Researcher: The target is a dirigent protein from rice (Oryza), possibly one domain of it.
Target sequence: MAYYAIAPLMCVLPLIQNELCMHLFLHQAWGGPTKNQYAVVIPPDSPNGFGGTAANDWVITDGLDASRSNTVGRGQGFTINNSLSKFSFYTSFNLVFENGRFNGSTLQITGVLPQSANGEWSITGGTGELALARGIAKFKAVQMSSLSNVYELTLHAYYSPMDSCGNPVATCGESWKVGTTQDGITV
Starting binder, the first incumbent: MSRKEETEELFEEKQKLKWKFMAFDATNPNGGTPETDEEYDELARQMDEAGLKSLALSAALES

Here is the predicted structure of the unmutated complex.
Amino acid sequence: MAYYAIAPLMCVLPLIQNELCMHLFLHQAWGGPTKNQYAVVIPPDSPNGFGGTAANDWVITDGLDASRSNTVGRGQGFTINNSLSKFSFYTSFNLVFENGRFNGSTLQITGVLPQSANGEWSITGGTGELALARGIAKFKAVQMSSLSNVYELTLHAYYSPMDSCGNPVATCGESWKVGTTQDGITV
Amino acid sequence: MSRKEETEELFEEKQKLKWKFMAFDATNPNGGTPETDEEYDELARQMDEAGLKSLALSAALES
């Protein structure tokens, strides 16, 4: 068991947390000129396609029509068929922000790609301004064609201010101030 | 079978066709022969049919 409670101070979660709420569109294409999902492992004769793997570099925009919207970032990672008993997938990717407020930051997103057109993934982390992010990414297929899908992607996450529990090497213990120092106390 | 179950089955059908397409595309790097074009076209037609039906049923259920 970690001695987090024994440290002189745990990094008390600040009474004020940064909240991320975004409504985005994820563009997945497995063919045509905008192809961004590639099969990289094709196992022969496995149950339900077990082990089939694709690499992804999905485009993420702020509007449904990519040609009339801004690219916010990319979903870069992989998708693997990982169930022996069902046609089911695991995906893990970085949402790499390339525009806007969080440019240069990332979110780590992972979860089940079920046989349903909608579901949710876990936001398990973040980098840059989005450090220590935790949350949910809900997805819903809103366009489908022979070469592409577009998913509505709703992000809801909480993340820490960069300066409240800073450097991971510096412990969250005695050397850190609680979040209220950022809120009404000049730092 | 309920409408919700039918919607999910159509989506799964489309996704299975998608993976068949991706596997075929990855193993046919010189695609674009008359024979391969026909196979791509048939897979695309089947995907379009299943996907459009799935979206239409999903939209009806939500409204």
All structures and binding outcomes here are computed estimates of interface quality, with no experiment behind them.
The first candidate carries three changes: glutamine 15 to leucine, tryptophan 19 to isoleucine and glutamate 62 to aspartate. How does it compare with the incumbent?

Modeller: It probably underperforms the incumbent. On the binder's first helix, Trp19 packs against the target's Gly52, Thr53, Ala54, Phe87 and Phe89, while Ile19 keeps only the two phenylalanines. Leu15 gives up a hydrogen bond to the target's Asn149 and rests on Phe87. On the second helix, Asp62 keeps Glu62's salt bridge to the target's Lys140. My inference is that isoleucine is too small to cover what tryptophan covers. The incumbent stays.

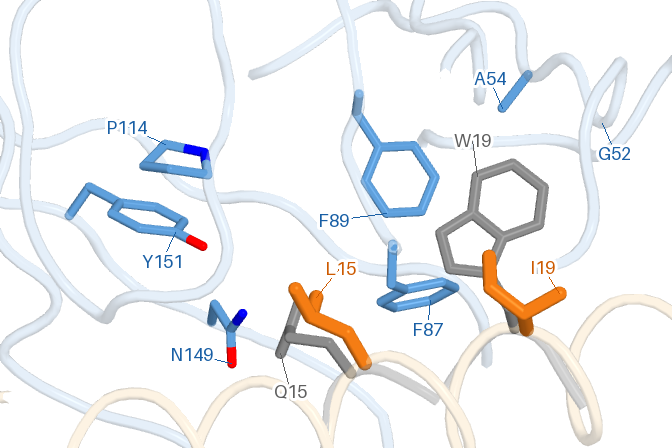
Close-up of tryptophan 19 to isoleucine and glutamine 15 to leucine, old side chains gray and new ones orange, with target residues including Phe87, Phe89 and Asn149 in blue. Each close-up shows one of several predicted models, with close polar atoms joined by dashes; only those that persist from model to model count as bonds in the text.

Researcher: Next, from the same incumbent: lysine 14 to arginine, lysine 18 to phenylalanine and alanine 26 to methionine, all on the first helix. Do they disrupt the predicted association?

Modeller: Yes, the association is predicted to be badly disrupted. Arg14 keeps Lys14's hydrogen bonds to the target's Asn149 and the backbone of Ser145, but loses contact with Trp30. Phe18 still packs on Trp30, without Lys18's hydrogen bonds to Gln28 and Gln37. Met26 gains firm contact with Ala39 and Ile42. Perhaps a greasy ring at 18 sits poorly beside two polar glutamines, though the three changes can't be separated. The incumbent stands.

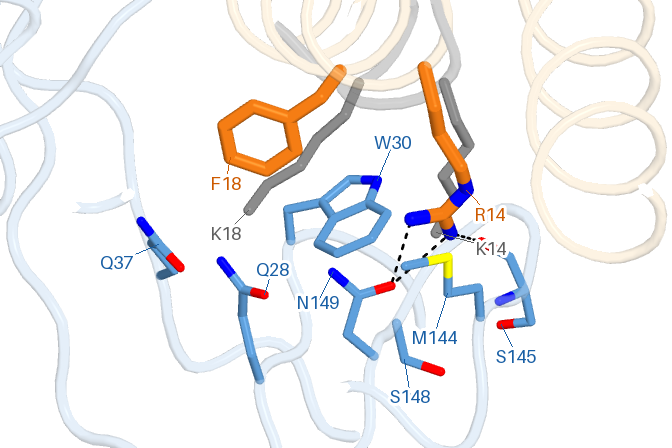
Close-up of lysine 14 to arginine and lysine 18 to phenylalanine, with the target's Gln28, Trp30, Gln37 and Asn149 among the residues drawn.

Researcher: Gain, loss or no change from phenylalanine 11 to glycine, methionine 22 to phenylalanine and aspartate 48 to serine?

Modeller: Loss, and a large one by prediction. In the incumbent, Phe11 packs on the target's Gln115, Ser116, Ala117 and Met144; Met22 covers Trp30, Gln37, Tyr38 and Ala39; and Asp48, on the second helix, hydrogen-bonds to the backbone of Ser146. The candidate has no reliably predicted placement, so its new contacts can't be read. Glycine has no side chain to replace the ring at 11, which may be part of the trouble. The incumbent is unchanged.

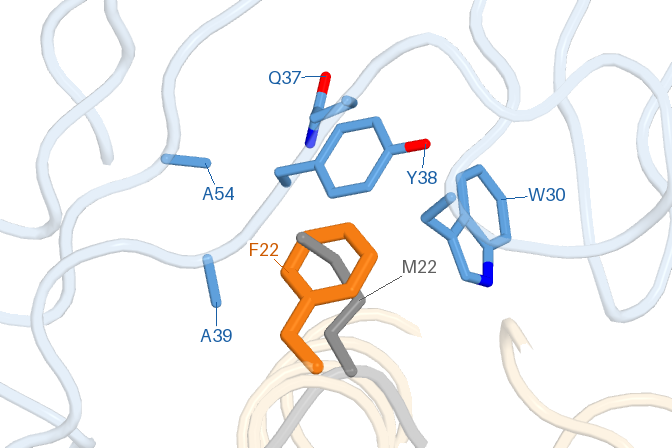
Close-up of methionine 22 to phenylalanine, with the target's Trp30, Gln37, Tyr38, Ala39 and Ala54 drawn.

Researcher: Take lysine 18 to arginine with methionine 22 to glutamate. Is binding predicted to be better or worse than the incumbent's?

Modeller: Neither; predicted binding looks about equal. Arg18 keeps the target's Trp30 but not the hydrogen bonds to Gln28 and Gln37. Glu22 lets go of Tyr38 and Ala39, stays on Trp30 and Gln37, and adds a hydrogen bond to Gln37. That polar gain may offset what is lost. With no improvement, neither change is carried forward.

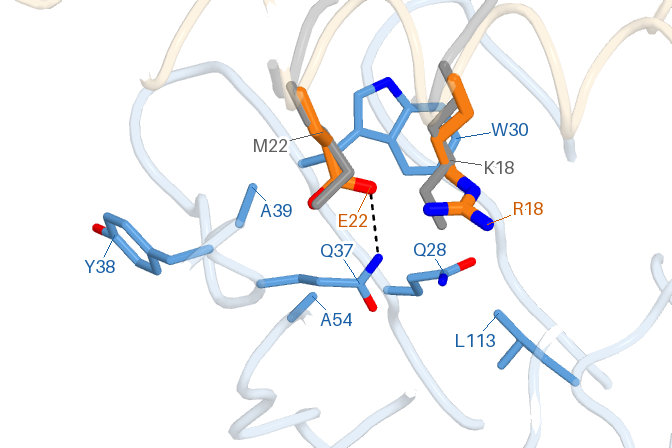
Close-up of methionine 22 to glutamate and lysine 18 to arginine, with the target's Gln28, Trp30, Gln37 and Tyr38 among the residues drawn.

Researcher: What would you expect from glutamate 12 to asparagine, tryptophan 19 to phenylalanine and phenylalanine 21 to tryptophan, applied together?

Modeller: Expect roughly unchanged binding, on the predictions. Asn12 stays on the target's Gln115, as Glu12 does. Phe19 holds only Phe89 of Trp19's five partners. Trp21 keeps Phe21's contacts with Trp30 and Leu147 and adds Gly31. The larger ring at 21 may compensate for the smaller one at 19. The incumbent stays.

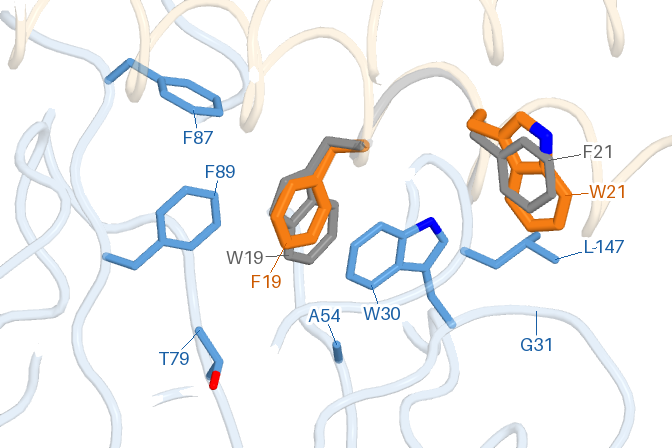
Close-up of tryptophan 19 to phenylalanine and phenylalanine 21 to tryptophan, with the target's Trp30, Gly31, Phe89 and Leu147 among the residues drawn.

Researcher: True or false: the candidate with phenylalanine 11 to leucine, lysine 14 to tyrosine and alanine 23 to proline is predicted to bind less tightly than the incumbent.

Modeller: True, it is predicted to bind less tightly. Leu11 touches the same four target residues as Phe11. Tyr14 keeps Trp30, Met144 and the hydrogen bond to Ser145's backbone, but loses the one to Asn149. Pro23 still reaches Ile42. Nearby, Trp19 comes away from Phe87 and Phe21 from Trp30. Proline tends to disrupt a helix, so it is a plausible culprit, though not an isolated one. The incumbent holds.

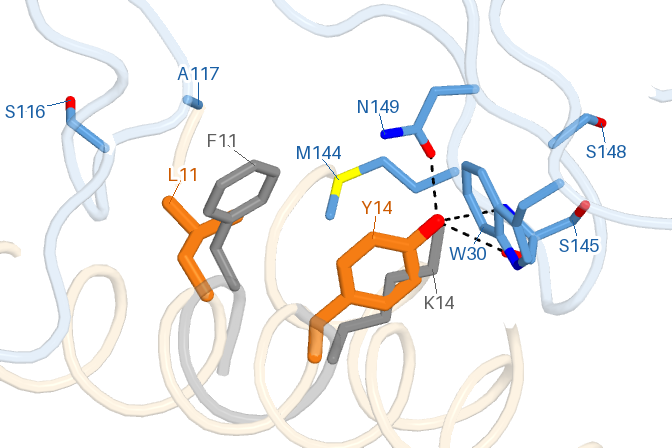
Close-up of lysine 14 to tyrosine and phenylalanine 11 to leucine, with the target's Trp30, Ser116, Met144 and Asn149 among the residues drawn.

Researcher: How does a candidate with phenylalanine 11 to alanine and tryptophan 19 to tyrosine compare?

Modeller: It probably underperforms the incumbent by a wide margin. The model can't place it with confidence, so there are no new contacts to compare. At stake are Phe11's packing on the target's Gln115, Ser116, Ala117 and Met144, and Trp19's on the strand residues Gly52, Thr53, Ala54 and Phe89 and the loop residue Phe87. Both replacements are smaller, which probably leaves these surfaces less well covered. The incumbent remains.

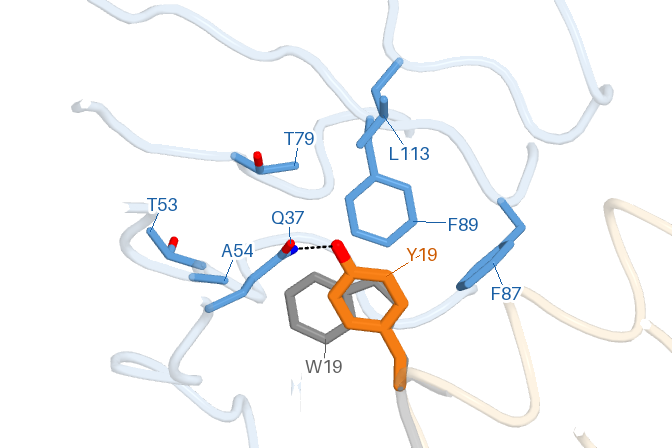
Close-up of tryptophan 19 to tyrosine, with the target's Thr53, Ala54, Phe87 and Phe89 among the residues drawn.

Researcher: Do glutamine 15 to leucine, lysine 18 to isoleucine and methionine 22 to phenylalanine disrupt the association?

Modeller: Yes, severe disruption is predicted, again without a dependable placement. The incumbent's Gln15 hydrogen-bonds to the target's Asn149, Lys18 to Gln28 and Gln37, and Met22 packs around Trp30 and Gln37. Leucine and isoleucine side chains can't form hydrogen bonds, so lost polar contacts may contribute. No single change can be blamed, and the incumbent stays.

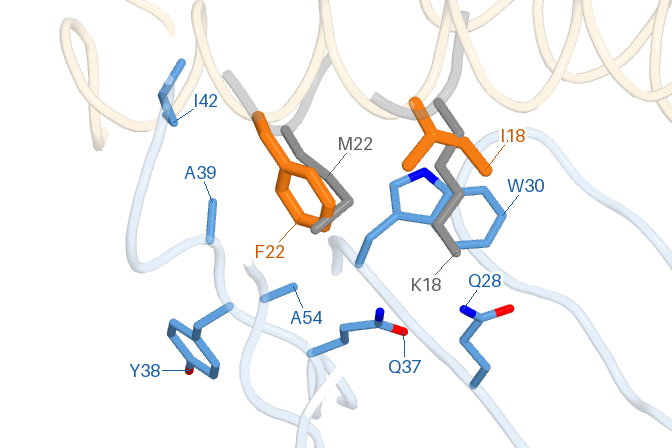
Close-up of methionine 22 to phenylalanine and lysine 18 to isoleucine, with the target's Gln28, Trp30, Gln37 and Ile42 among the residues drawn.

Researcher: Gain, loss or no change from alanine 23 to glutamine and alanine 26 to glycine?

Modeller: Loss, by prediction. Gln23 still packs on the target's Ile42, as Ala23 does. Gly26 drops Ala26's marginal contact with Ala39 and Ile42. Glycine also makes a helix more flexible, a possible cause, but the pair isn't separated. The incumbent is kept.

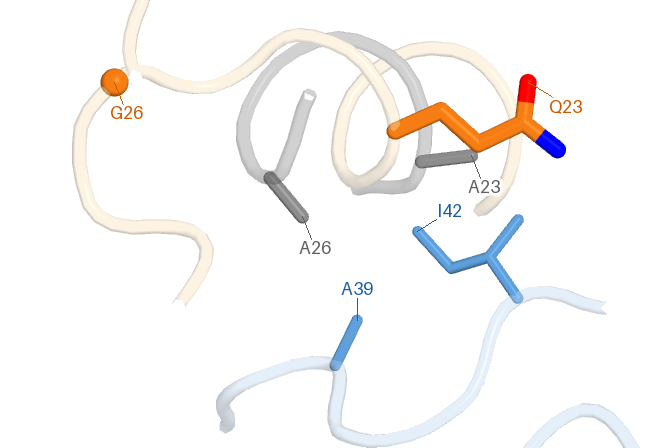
Close-up of alanine 23 to glutamine and alanine 26 to glycine, with the target's Ala39 and Ile42 drawn.

Researcher: Now lysine 14 to histidine, together with lysine 18 to arginine and methionine 22 to glutamate. Better or worse than the incumbent?

Modeller: Better, on the predictions. His14 keeps the target's Trp30, Met144 and the hydrogen bond to Ser145's backbone, giving up the one to Asn149. Arg18 stays on Trp30, and Glu22 hydrogen-bonds to Gln37. Arg18 and Glu22 without His14 come out level with the same incumbent, so histidine seems to make the difference in this setting. Its aromatic ring may suit Trp30 and Met144. All three changes carry forward in the new incumbent.

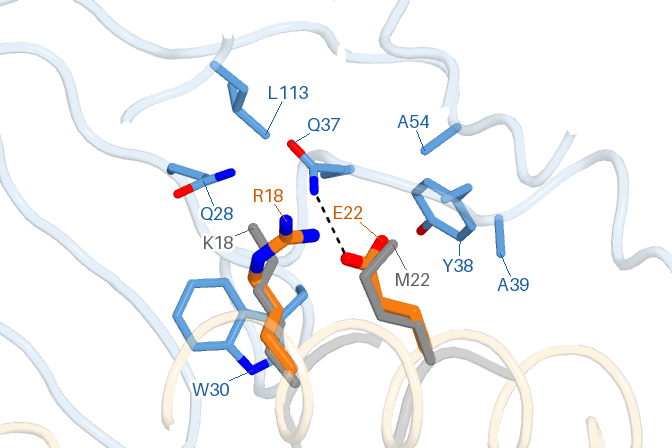
Close-up of methionine 22 to glutamate and lysine 18 to arginine, with the target's Gln28, Trp30, Gln37 and Tyr38 among the residues drawn.

Researcher: On that new incumbent, what would you expect from arginine 18 to alanine, glycine 51 to arginine and leucine 55 to histidine?

Modeller: Expect weaker binding, likely. Ala18 still touches the target's Trp30. On the second helix, Arg51 gains Met144 and Ser145, but His55 keeps only Met144 of Leu55's four partners, losing Ala141, Val142 and Gln143. Asp48 also loses Ser146. Histidine is more polar than leucine, so it probably suits this largely greasy patch less well. The incumbent stays.

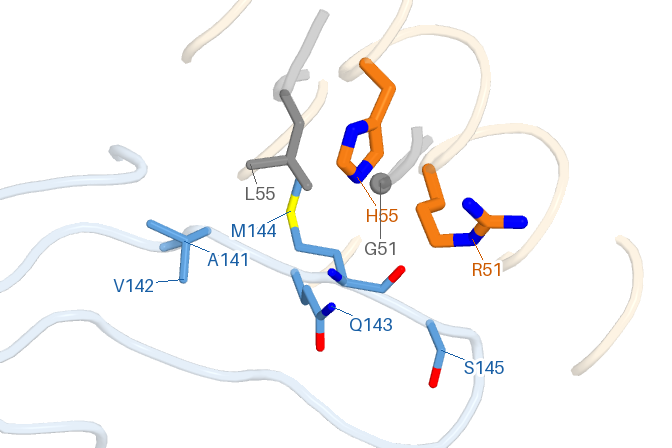
Close-up of leucine 55 to histidine and glycine 51 to arginine, with the target's Ala141, Val142, Gln143, Met144 and Ser145 drawn.

Researcher: True or false: glutamate 12 to arginine with alanine 50 to valine gives a candidate predicted to bind less tightly than the incumbent.

Modeller: False; it is predicted to bind more tightly. Glu12 only grazes the target's Phe87, whereas Arg12 packs on Gln115. Position 50, on the second helix, has no steady target contact before or after. Elsewhere, Phe11 reaches Ala141 and Glu62 gains a hydrogen bond to Asn118. Arginine's longer side chain may help, but the two changes aren't separated. Both carry forward.

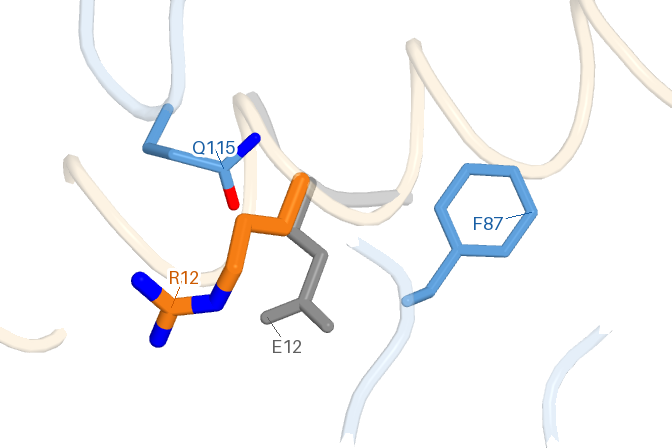
Close-up of glutamate 12 to arginine, with the target's Phe87 and Gln115 drawn.

Researcher: How do phenylalanine 11 to asparagine and glycine 51 to tryptophan compare with this incumbent?

Modeller: The candidate probably underperforms it by a wide margin. Phe11 now packs on the target's Pro114, Gln115, Ser116, Ala117, Ala141, Met144 and Tyr151. Asn11 keeps only Gln115 and Ser116, adding a hydrogen bond to Gln115's backbone. Trp51 packs on Met144, which Gly51 merely brushes. Small, polar asparagine probably can't replace the greasy ring. The incumbent stands.

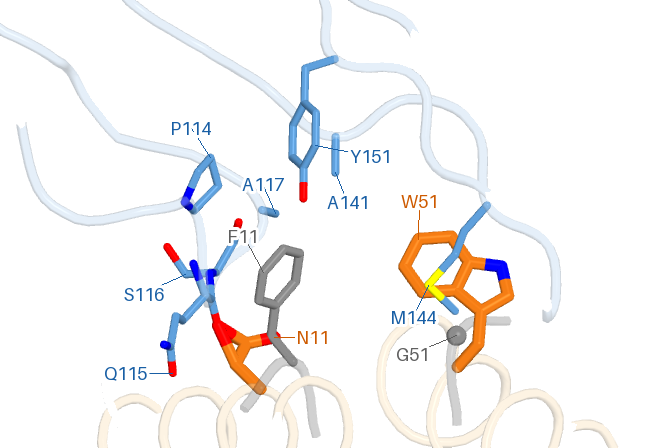
Close-up of phenylalanine 11 to asparagine and glycine 51 to tryptophan, with the target's Pro114, Gln115, Met144 and Tyr151 among the residues drawn.

Researcher: Do glutamate 8 to threonine, phenylalanine 21 to leucine and leucine 55 to tryptophan disrupt the association?

Modeller: Yes, the predicted association is strongly disrupted. Thr8 stays on the target's Ser116. Leu21 loses Leu147 and barely holds Trp30. Trp55 trades Ala141, Gln143 and Met144 for Val142 alone. Leucine lacks the aromatic ring that meets Trp30, and tryptophan may be too bulky at 55; the shares can't be divided. The incumbent is unchanged.

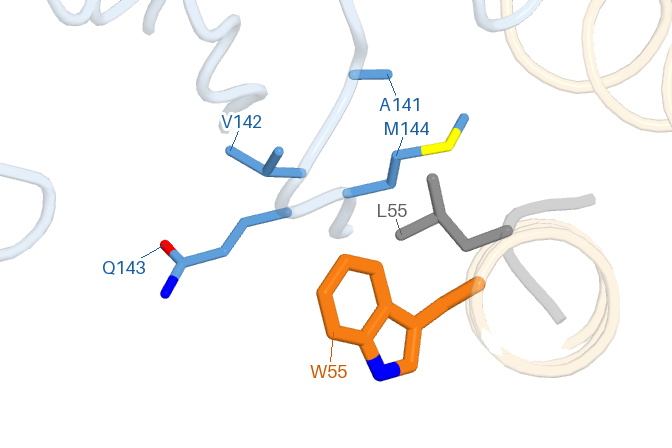
Close-up of leucine 55 to tryptophan, with the target's Ala141, Val142, Gln143 and Met144 drawn.

Researcher: Gain, loss or no change from phenylalanine 11 to tyrosine, glutamate 22 to methionine and alanine 23 to methionine?

Modeller: No change to speak of, by prediction. Tyr11 gives up the target's Ala141 but hydrogen-bonds to Tyr151. Met22 packs on Trp30 and Gln37 without Glu22's hydrogen bond. Met23 adds Ala39 and Pro43 to Ile42. These gains and losses may roughly cancel. Nothing carries forward.

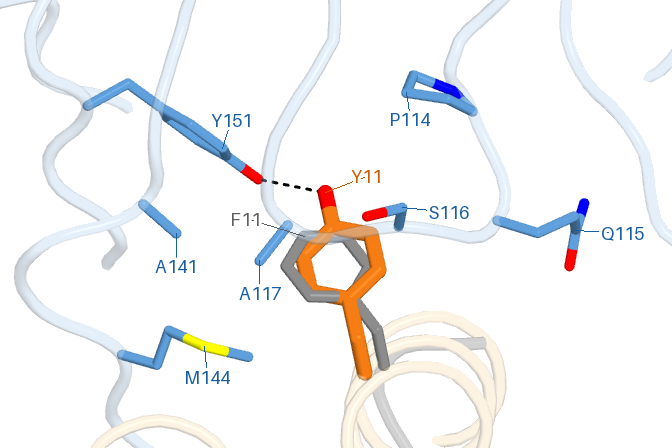
Close-up of phenylalanine 11 to tyrosine, with the target's Pro114, Gln115, Met144 and Tyr151 among the residues drawn.

Researcher: Glutamate 9 to alanine, alanine 23 to glutamate and threonine 27 to arginine: better or worse than the incumbent?

Modeller: Better, on the predictions, though the contacts don't explain why. Position 9 has no steady contact either way. Glu23 packs on the target's Ile42 just as Ala23 does, and Arg27 only grazes it, like Thr27. Phe21 gains Gly31, while Glu62 loses its hydrogen bond to Asn118. The three changes carry forward together, with credit unassigned.

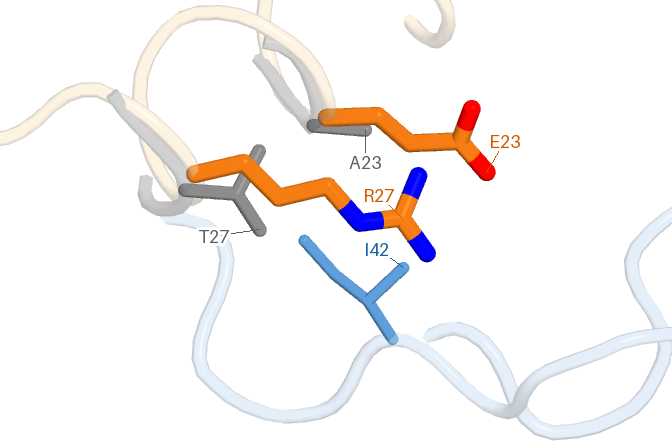
Close-up of alanine 23 to glutamate and threonine 27 to arginine, with the target's Ile42 drawn.

Researcher: From this incumbent, what would you expect of glutamine 15 to glutamate, glycine 51 to valine and leucine 57 to valine?

Modeller: Expect weaker binding, likely. Gln15 hydrogen-bonds to the target's Tyr151; Glu15 loses that bond and makes only glancing contacts. Val51 packs on Ser145, and position 57 touches nothing steadily in either version. Phe11 also loses Ala141, and Met47 loses Trp30. A negative charge may suit position 15 less well than a neutral amide, but that isn't isolated. The incumbent stays.

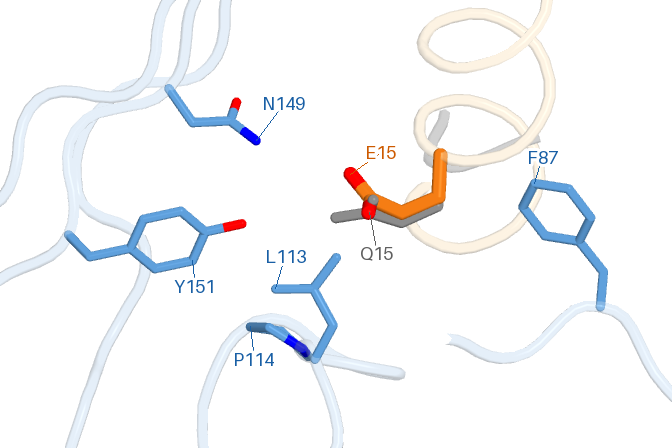
Close-up of glutamine 15 to glutamate in the candidate that also changes positions 51 and 57, with the target's Phe87, Pro114, Asn149 and Tyr151 among the residues drawn.

Researcher: True or false: glutamine 15 to glutamate, threonine 36 to glycine and leucine 55 to alanine give a candidate predicted to bind less tightly than the incumbent.

Modeller: True, and far less tightly by prediction. Glu15 swaps the target's Tyr151 for a hydrogen bond to Asn149. Position 36, on the second helix, has no steady contact before or after. Ala55 loses all of Leu55's partners, Ala141, Gln143 and Met144, and Phe21 comes off Trp30 and Gly31. Alanine is probably too small to fill leucine's place. The incumbent is kept.

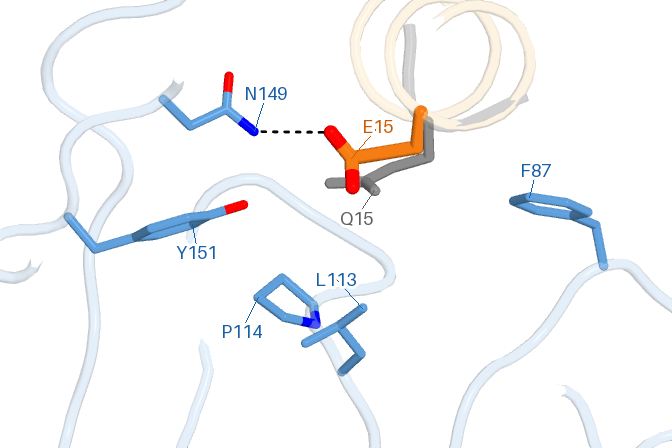
Close-up of glutamine 15 to glutamate in the candidate that also changes positions 36 and 55, with the target's Phe87, Pro114, Asn149 and Tyr151 among the residues drawn.

Researcher: Which design is best overall, and what does this target want from a binder?

Modeller: The best is the incumbent with Ala9, Arg12, His14, Arg18, Glu22, Glu23, Arg27 and Val50, predicted to be far better than the start.
Final sequence: MSRKEETEALFREHQKLRWKFEEFDARNPNGGTPETDEEYDELARQMDEVGLKSLALSAALES

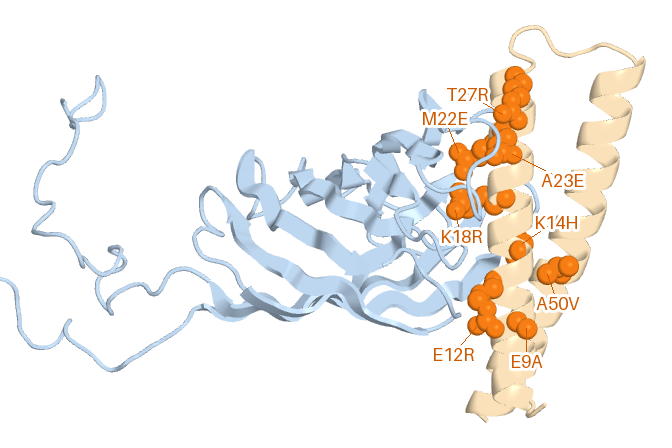
The whole final complex, target pale blue and binder pale orange, with the side chains that differ from the start shown as orange spheres.

Modeller: The predictions favor large, greasy side chains at a few anchors. Position 11 wants an aromatic ring: phenylalanine leads and tyrosine is tolerated, while glycine, alanine, asparagine and leucine appear only in losing combinations. Tryptophan is the safest choice at 19, and phenylalanine or tryptophan at 21. Leucine fits best at 55; histidine, tryptophan and alanine all come with losses.

Around these anchors, polarity helps. Histidine at 14 has the clearest support. Lysine or arginine suits 18, where the greasy replacements all sit in losing candidates. Glutamate or methionine works at 22, but both candidates with phenylalanine there fail badly. Glutamine is the one to keep at 15. Asp25 and Glu62 form salt bridges with the target's Lys35 and Lys140, and Asp48 holds Ser146's backbone, so all three merit keeping.

Avoid proline at 23 and replacements for Gly51, with the caution that these were only judged alongside other changes.